# Fitting a minibinder to a MarR-type protein

Covering a greasy patch on a protein is tricky when charges sit right beside it. A binder has to shield the hydrophobic side chains while leaving the polar groups with water or a new partner. This site, on an HTH marR-type domain-containing protein from the Bacteroidota/Chlorobiota group, posed that problem with methionine, leucine and valine lying among acidic and basic residues.

Target sequence: MNQTYSTCVAMERASDLFLSLHNLNAKLMKSMDAHLSMHGISFTEYHILHTLSEASNQTMSRIDLARSVELSASGVTRLIAPMEKLGMVKKEKHPRDARKSLVKLSDSGQRVLEDSSVTFNETSATLFVTLSETQQSKMNQLCARVKR

Starting minibinder, 76 residues: MSEKLRELFEKYVEVLKEEYAGKSESELSEEEREAAKRLAMRVAFMAMLQSGYKKPSKNKALLFALARQALEEVFQ

Here is the predicted structure of the unmutated complex.
């Protein structure tokens, strides 16, 4: 009886936490997308540019890029197409496998990333302004423990 | 606007025209309308950037004017 009650309460708390995190993320994403709009990109496109900038030779396969930004391969392909047409990224062929598509950050894409990163950092600071540095650090630590 | 900016803008507006070919503005859902506005902003931003503006987001008046013009050229 007491064990069953404690188990039910714990499951309800975890479910409430999941919903809270989902709702929080939805609100944060909406706000970030709105602020990044002056750069003509969404957060997802910012994330693509940032991920490419951190990669070796600023180049990644489409499959690796999709995995890194938590998108399907088709989702990345759909987003990359207009980014390439507008000169933000370049398509390249894999040197040893012509069937593999590589995506490389262009010089103009690097400049878009640098300009939009100011907006990203300022918006992030604003979104968490009601939390102290200690509270933000604690949240980061707690999030890292869940990834198990 | 500069000759280079005009040339790049006209080039990049073609990306927007291609994306929305055969569609009228009245046929767009709210989601499609927001996506068109975002692409138009990207057209304006990239044209300014590659024509020599170091930080197009700091020249909001021109940026928004070009994005509006891009939408008008596509949907008239």
């Amino acid at each position: 009886m007491n064990q069953t009650y404690s188990t039910c309460v714990a499951m309800e708390r975890a479910s409430d936490l999941f919903l809270s995190l989902h709702n929080l993320n939805a609100k944060l994403m909406k706000s970030m997308d709105a602020h990044l709009s002056m750069h003509g990109i969404s957060f997802t496109e910012y994330h693509i540019l940032h991920t490419l900038s951190e990669a070796s030779n600023q180049t990644m396969s489409r499959i690796d890029l999709a995995r890194s930004v938590e998108l399907s391969a088709s989702g990345v392909t759909r987003l990359i197409a207009p980014m390439e047409k507008l000169g933000m990224v370049k398509k390249e062929k894999h040197p040893r496998d012509a069937r593999k598509s590589l995506v490389k950050l262009s010089d103009s894409g690097q400049r878009v990333l640098e300009d939009s990163s100011v907006t990203f950092n300022e918006t992030s600071a604003t979104l968490f302004v009601t939390l102290s540095e200690t509270q933000q650090s604690k949240m980061n630590q707690l999030c890292a423990r869940v990834k198990r | 606007m500069s000759e280079k900016l005009r040339e790049l803008f006209e080039k990049y507006v073609e990306v927007l025209k291609e994306e929305y070919a055969g569609k009228s503005e009245s046929e767009l859902s709210e989601e499609e309308r927001e996506a068109a506005k975002r692409l138009a902003m990207r057209v304006a931003f990239m044209a300014m950037l590659q024509s020599g503006y170091k930080k197009p987001s700091k020249n909001k008046a021109l940026l928004f004017a070009l994005a509006r013009q891009a939408l008008e050229e596509v949907f008239q």

Every structure and binding outcome here is a prediction, with no measured affinity behind it.

In the starting model, the binder's first helix lay against target Lys85 and Leu86. Its second helix crossed the target's Gly40 loop, Met88 and Val112, and the loop that followed reached target Met38 and Asp115. A script chose the edits, applying each trial to the best design so far.

## The second helix and what follows it

Trial 1 swapped in leucine 39 to glutamate, proline 56 to glutamate and serine 57 to alanine, and the binder ended up much weaker in prediction. Binder Leu39 had grazed target Leu86, Pro56 had no lasting contact, and Ser57 had rested on target Met38 while hydrogen bonding to Asp115. Alanine lacks serine's hydroxyl, and the glutamates added negative charge, but the variant could not be docked reliably and no single edit could be blamed.

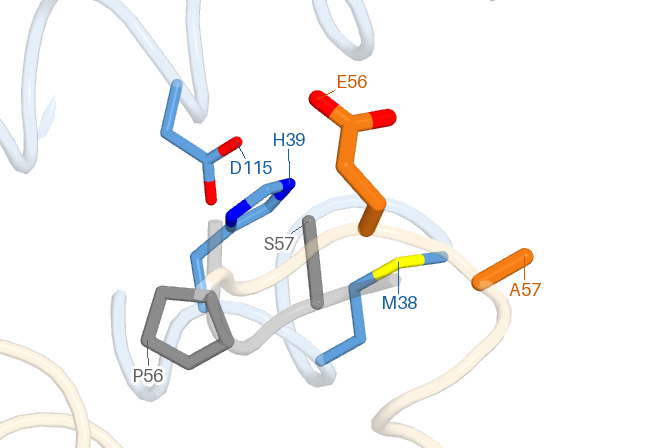
Serine 57 to alanine and proline 56 to glutamate, laid onto the earlier design's pose near Met38, His39 and Asp115, with old side chains gray, new ones orange and target residues blue. The close-ups each come from a single predicted structure, whose polar contacts are dashed; the text counts only contacts that most of the models share.

In trial 2, swapping in alanine 67 to valine left a weaker predicted binder. Neither side chain at this third-helix position kept in touch with the target, so contacts did not explain the loss. Branched valine may have suited the helix less well.

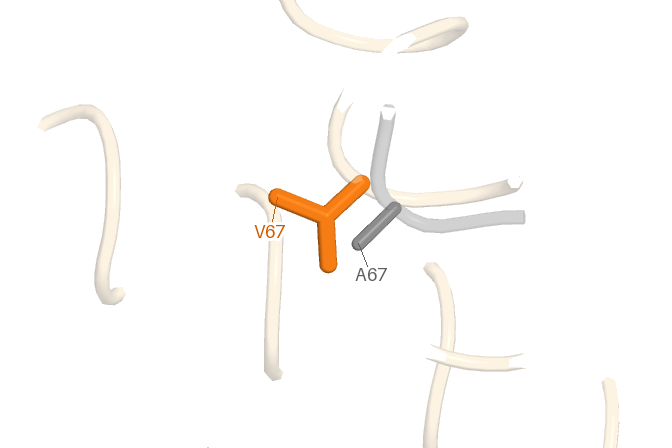
Alanine 67 to valine, with no target residue near enough to draw.

When trial 3 introduced methionine 46 to tyrosine, predicted binding declined sharply. Binder Met46 had nestled against target Leu86, Met88 and Val112, whereas the tyrosine variant had no dependable binding position. A flexible methionine can bend around its neighbours, and a rigid ring with a polar tip probably fitted this hydrophobic spot poorly.

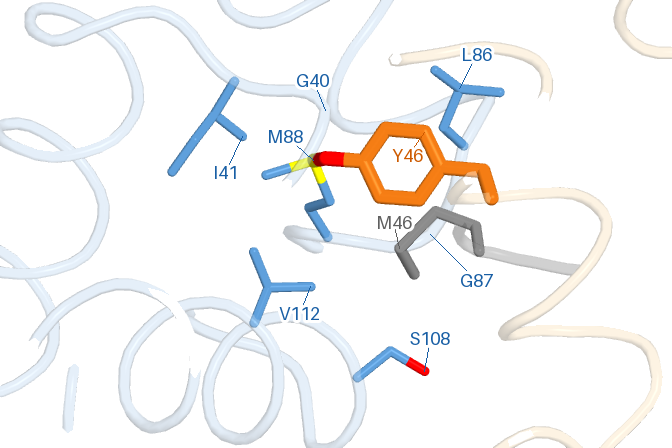
Methionine 46 to tyrosine among target Leu86, Gly87, Met88 and Val112.

## The flanks at Leu86 and Met38

The glutamate 19 to methionine variant of trial 4 was predicted to be the stronger binder. Binder Glu19 had made no persistent contact, but methionine reached target Pro82, Lys85 and Leu86, plausibly extending the hydrophobic cover over that helix. Binder Val43 also met Leu86, Met46 traded Leu86 and Val112 for Gly87, and Glu18 lost its salt bridge to Lys85. The edit was carried forward.

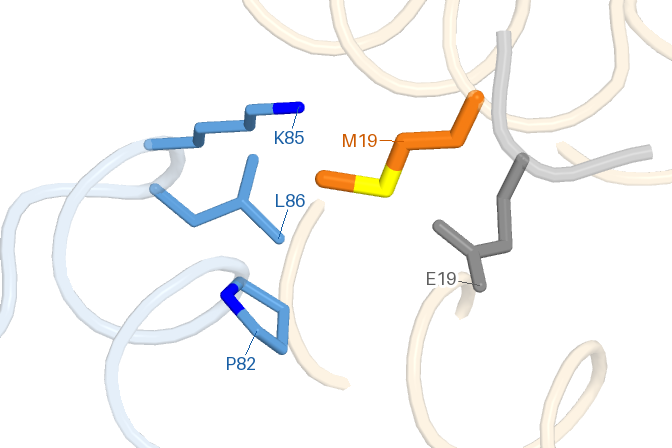
Glutamate 19 to methionine beside target Pro82, Lys85 and Leu86.

Trial 5 swapped in leucine 39 to isoleucine, serine 57 to alanine and leucine 63 to tryptophan, and modelled binding ended up far weaker. The binder's two leucines had only brushed the target, Leu39 at Pro82 and Leu86, and Leu63 at Met38. No trustworthy complex emerged. Losing the Ser57 hydroxyl was again a suspect, though the bulky tryptophan could also have interfered.

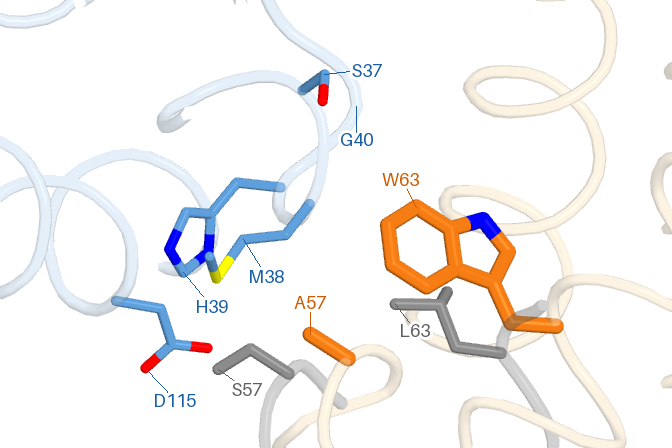
Serine 57 to alanine and leucine 63 to tryptophan near target Met38, His39 and Asp115.

Swapping in arginine 38 to leucine, lysine 60 to aspartate and leucine 63 to methionine in trial 6 left a much weaker predicted binder. Binder Leu38 kept the arginine's contacts with target Gly40 and Ile41 and added Ser37, while Met63 settled onto target Met38. However, the short aspartate lost Lys60's hold on Met38, and binder Leu49 left target Ser108. Those losses, or the added negative charge, may have outweighed the new packing.

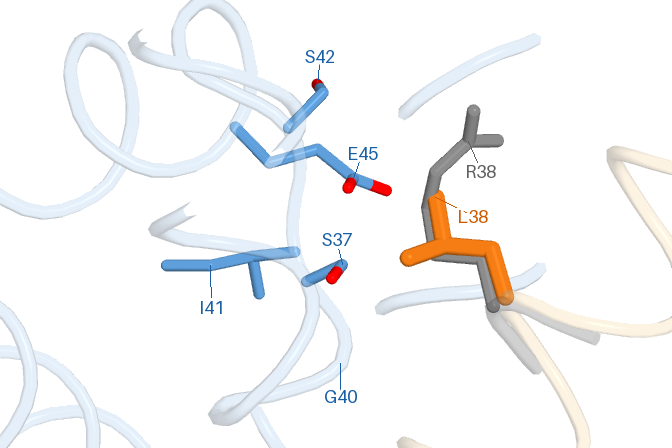
Arginine 38 to leucine beside target Ser37, Gly40 and Ile41.

When trial 7 introduced arginine 38 to lysine, methionine 46 to tyrosine and lysine 60 to tyrosine, computed binding fell steeply. The original residues had touched the target's Gly40 loop, Gly87 and Met88, and Met38 respectively, and the variant's placement was uncertain. Tyrosine at 46 was the likeliest cause, having had the same effect alone.

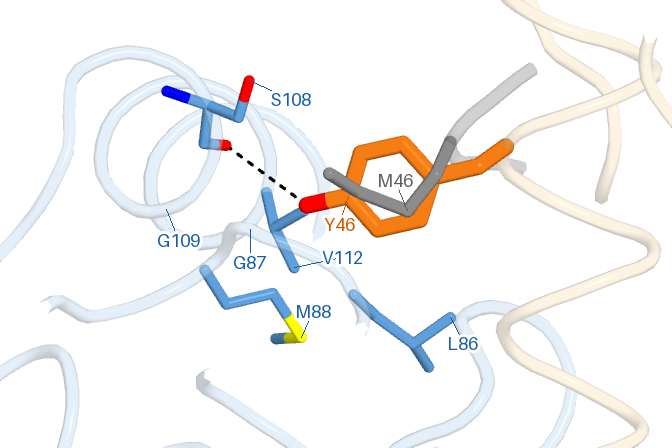
Methionine 46 to tyrosine near target Leu86, Gly87, Met88 and Val112.

Trial 8's serine 57 to tyrosine variant was by far the weaker binder in prediction, with no convincing docked arrangement. Tyrosine has a hydroxyl too, but holds it much farther from the backbone. Together with the alanine trials, this suggested that the spot between target Met38 and Asp115 suited a small hydrogen-bonding side chain.

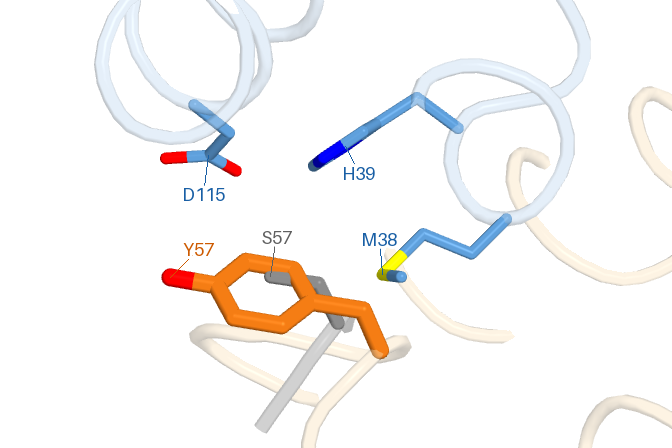
Serine 57 to tyrosine near target Met38, His39 and Asp115.

Trial 9 swapped in methionine 19 to isoleucine, methionine 41 to lysine and lysine 60 to serine, and the binder ended up much weaker by prediction. The shorter Ile19 no longer reached the target's Pro82 patch. Binder Lys41 hydrogen bonded to target Ser37 but gave up methionine's contact with Met38, as Ser60 gave up lysine's. Binder Val43 and Met46 also lost contacts. The new polar bond apparently could not repay the packing lost on both flanks.

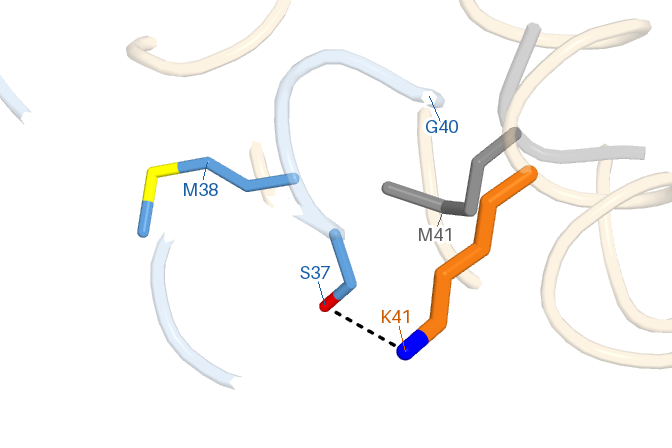
Methionine 41 to lysine beside target Ser37, Met38 and Gly40.

## Around Glu45, Asp115 and their neighbours

In trial 10, swapping in arginine 42 to lysine, phenylalanine 45 to lysine and lysine 60 to arginine left a stronger predicted binder. Binder Lys42 preserved the salt bridge to target Glu45 and the hydrogen bond to Gly40's backbone, and Arg60 stayed on Met38. Lys45 retained phenylalanine's packing against target His39, Val112 and Asp115, while adding a hydrogen bond to His39 and a salt bridge to Asp115. Satisfying those polar groups was a plausible benefit, although no edit was isolated. All three were kept.

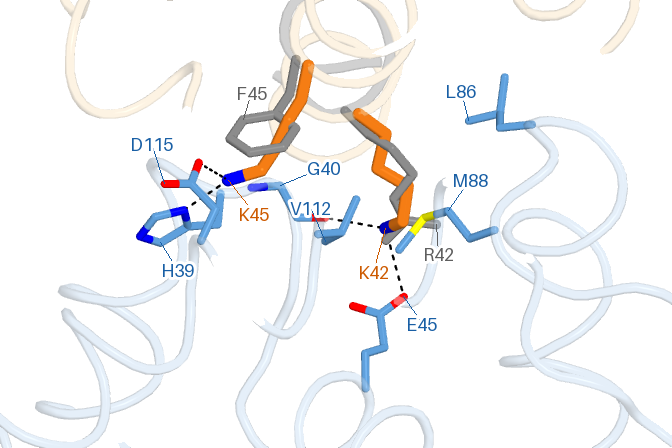
Arginine 42 to lysine and phenylalanine 45 to lysine among target His39, Gly40, Glu45 and Asp115.

When trial 11 introduced lysine 42 to arginine, lysine 45 to tyrosine and methionine 46 to arginine, predicted binding dropped heavily. The model could no longer seat the binder with confidence. Tyrosine removed the charge facing target Asp115, while Arg46 put a charge where methionine had lain against target Gly87, Met88 and Ser108. Burying that charge seemed the more costly possibility.

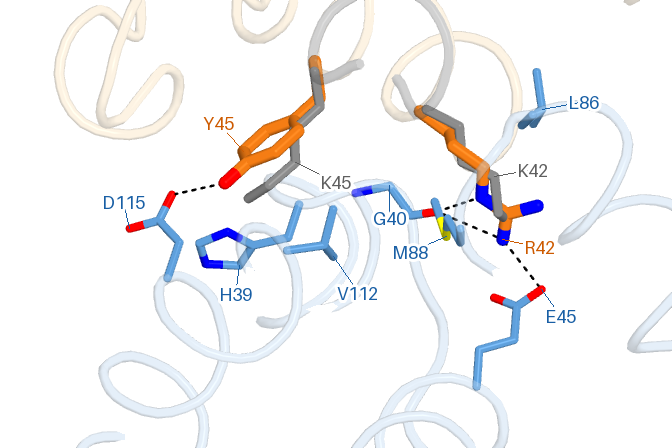
Lysine 42 to arginine and lysine 45 to tyrosine near target His39, Gly40, Glu45 and Asp115.

The valine 15 to aspartate variant in trial 12 was the weaker binder as modelled. Binder Val15 had touched both target Lys85 and Leu86, whereas aspartate touched only Lys85. Binder Glu18 regained its salt bridge to that lysine, but covering the leucine seemed to matter more.

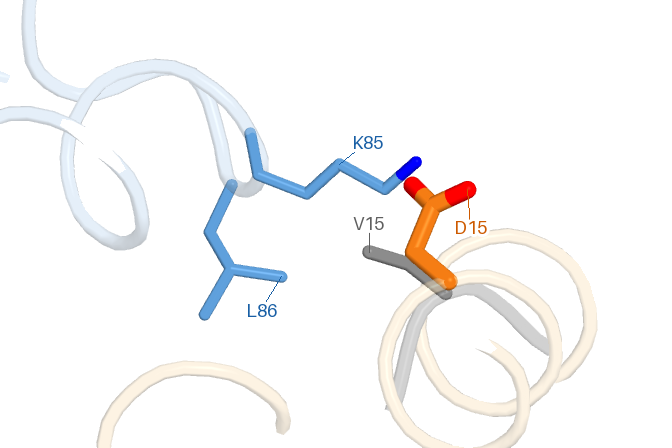
Valine 15 to aspartate beside target Lys85 and Leu86.

Trial 13 swapped in leucine 49 to isoleucine, and the binder ended up stronger in prediction. Isoleucine kept leucine's contacts with target Arg111 and Val112 and added Ser108. The two side chains are equally large and similarly greasy, so branching closer to the backbone probably gave a better fit to this target helix. The edit stayed.

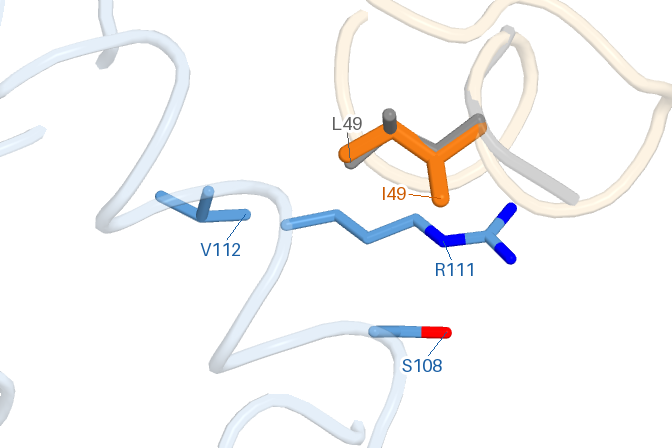
Leucine 49 to isoleucine against target Ser108, Arg111 and Val112.

Swapping in arginine 38 to leucine, lysine 42 to arginine and lysine 45 to tyrosine in trial 14 left a stronger predicted binder. Binder Leu38 again added target Ser37, and Arg42 maintained the bonds to Gly40 and Glu45. Tyr45 gave up the salt bridge but hydrogen bonded to both target His39 and Asp115, with its ring reaching Met38. Binder Met19 and Met46 returned to Leu86, though Ile49 left Val112. All three edits were carried forward, with the credit undivided.

Each had already appeared in a losing combination. That shifted suspicion toward Arg46 in trial 11 and the edits at 60 and 63 in trial 6, although the surrounding sequence had changed too.

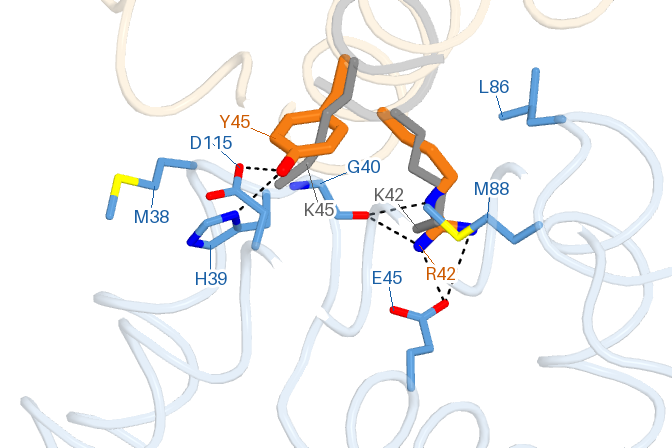
Lysine 42 to arginine and lysine 45 to tyrosine among target Met38, His39, Glu45 and Asp115.

## The packing around Leu86

When trial 15 introduced valine 43 to isoleucine, predicted binding declined. Both side chains touched target Leu86, and binder Gln50 gained a hydrogen bond to its backbone. However, binder Val15 lost Leu86, and Met19 lost Pro82 and Lys85. The extra carbon may have nudged the first helix away.

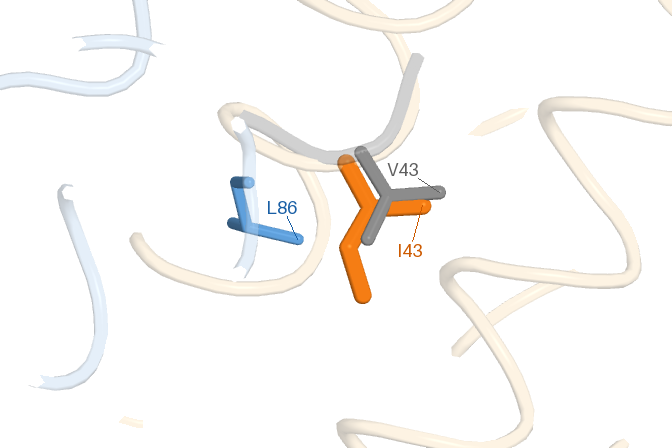
Valine 43 to isoleucine beside target Leu86.

Trial 16's variant, with tyrosine 12 to aspartate, valine 15 to isoleucine and tyrosine 45 to phenylalanine, was much the weaker binder in prediction. Binder Asp12 still touched target Leu86, now setting a charge against it, and Ile15 lost Lys85. Phe45 lacked tyrosine's hydrogen bonds to target His39 and Asp115 and no longer touched Met38. Binder Met19 and Met46 also slipped off Leu86, so both polar and hydrophobic losses could have contributed.

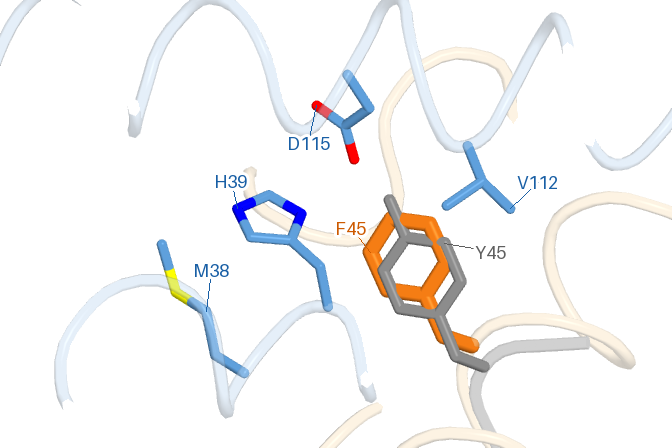
Tyrosine 45 to phenylalanine near target Met38, His39, Val112 and Asp115.

Trial 17 swapped in valine 15 to proline, methionine 46 to phenylalanine and tyrosine 53 to histidine, and computed binding ended up far weaker. Binder Phe46 spread onto target Gly40, Ile41 and Val112 while losing Gly87, and His53 skimmed Arg111. Meanwhile, both Pro15 and Met19 lost touch with the target. Proline may have distorted the first helix, or the ring at 46 may have shifted the binder.

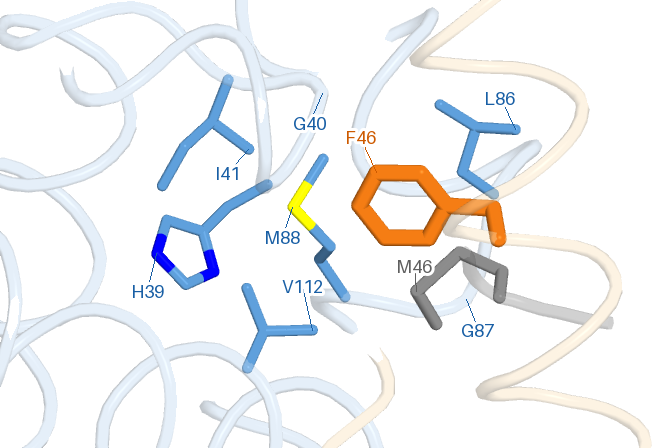
Methionine 46 to phenylalanine among target Gly40, Ile41, Leu86, Met88 and Val112.

## What this target wants

The best design overall came from trial 14, with a confidently modelled interface and far stronger predicted binding than the start. It differed by glutamate 19 to methionine, arginine 38 to leucine, phenylalanine 45 to tyrosine, leucine 49 to isoleucine and lysine 60 to arginine.

Final sequence: MSEKLRELFEKYVEVLKEMYAGKSESELSEEEREAAKLLAMRVAYMAMIQSGYKKPSKNRALLFALARQALEEVFQ

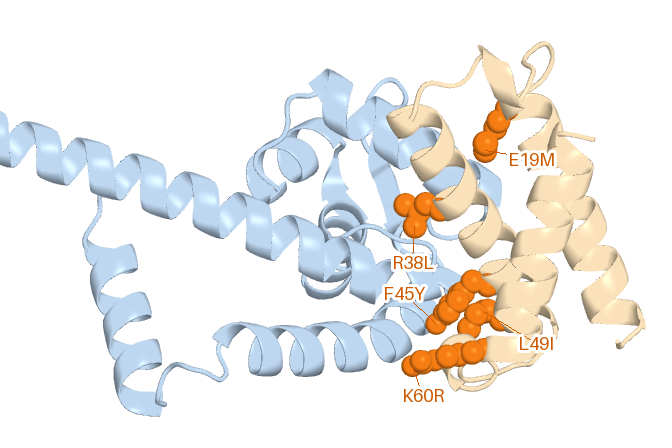
The final complex, with the target pale blue, the binder pale orange and side chains that differ from the start as orange spheres.

The predictions favored hydrophobic cover around target Leu86, supplied by binder Tyr12, Val15, Met19, Val43 and Met46, with Ile49 fitting against target Ser108 and Arg111. On the other flank, they favored long side chains over target Met38, as binder Met41 and Arg60 provided.

For the target's polar groups, they favored a positive residue at binder position 42 facing Glu45 and the Gly40 backbone, and a small serine at 57 beside Asp115. At 45, the better designs carried lysine or tyrosine, which could both pack and hydrogen bond.

They disfavored rings or charge at binder position 46, acidic residues against target Leu86, and extra bulk at binder positions 43, 57 and 67. Added contacts at one position were no assurance of better predicted binding, especially when the first helix lost its hold on the target.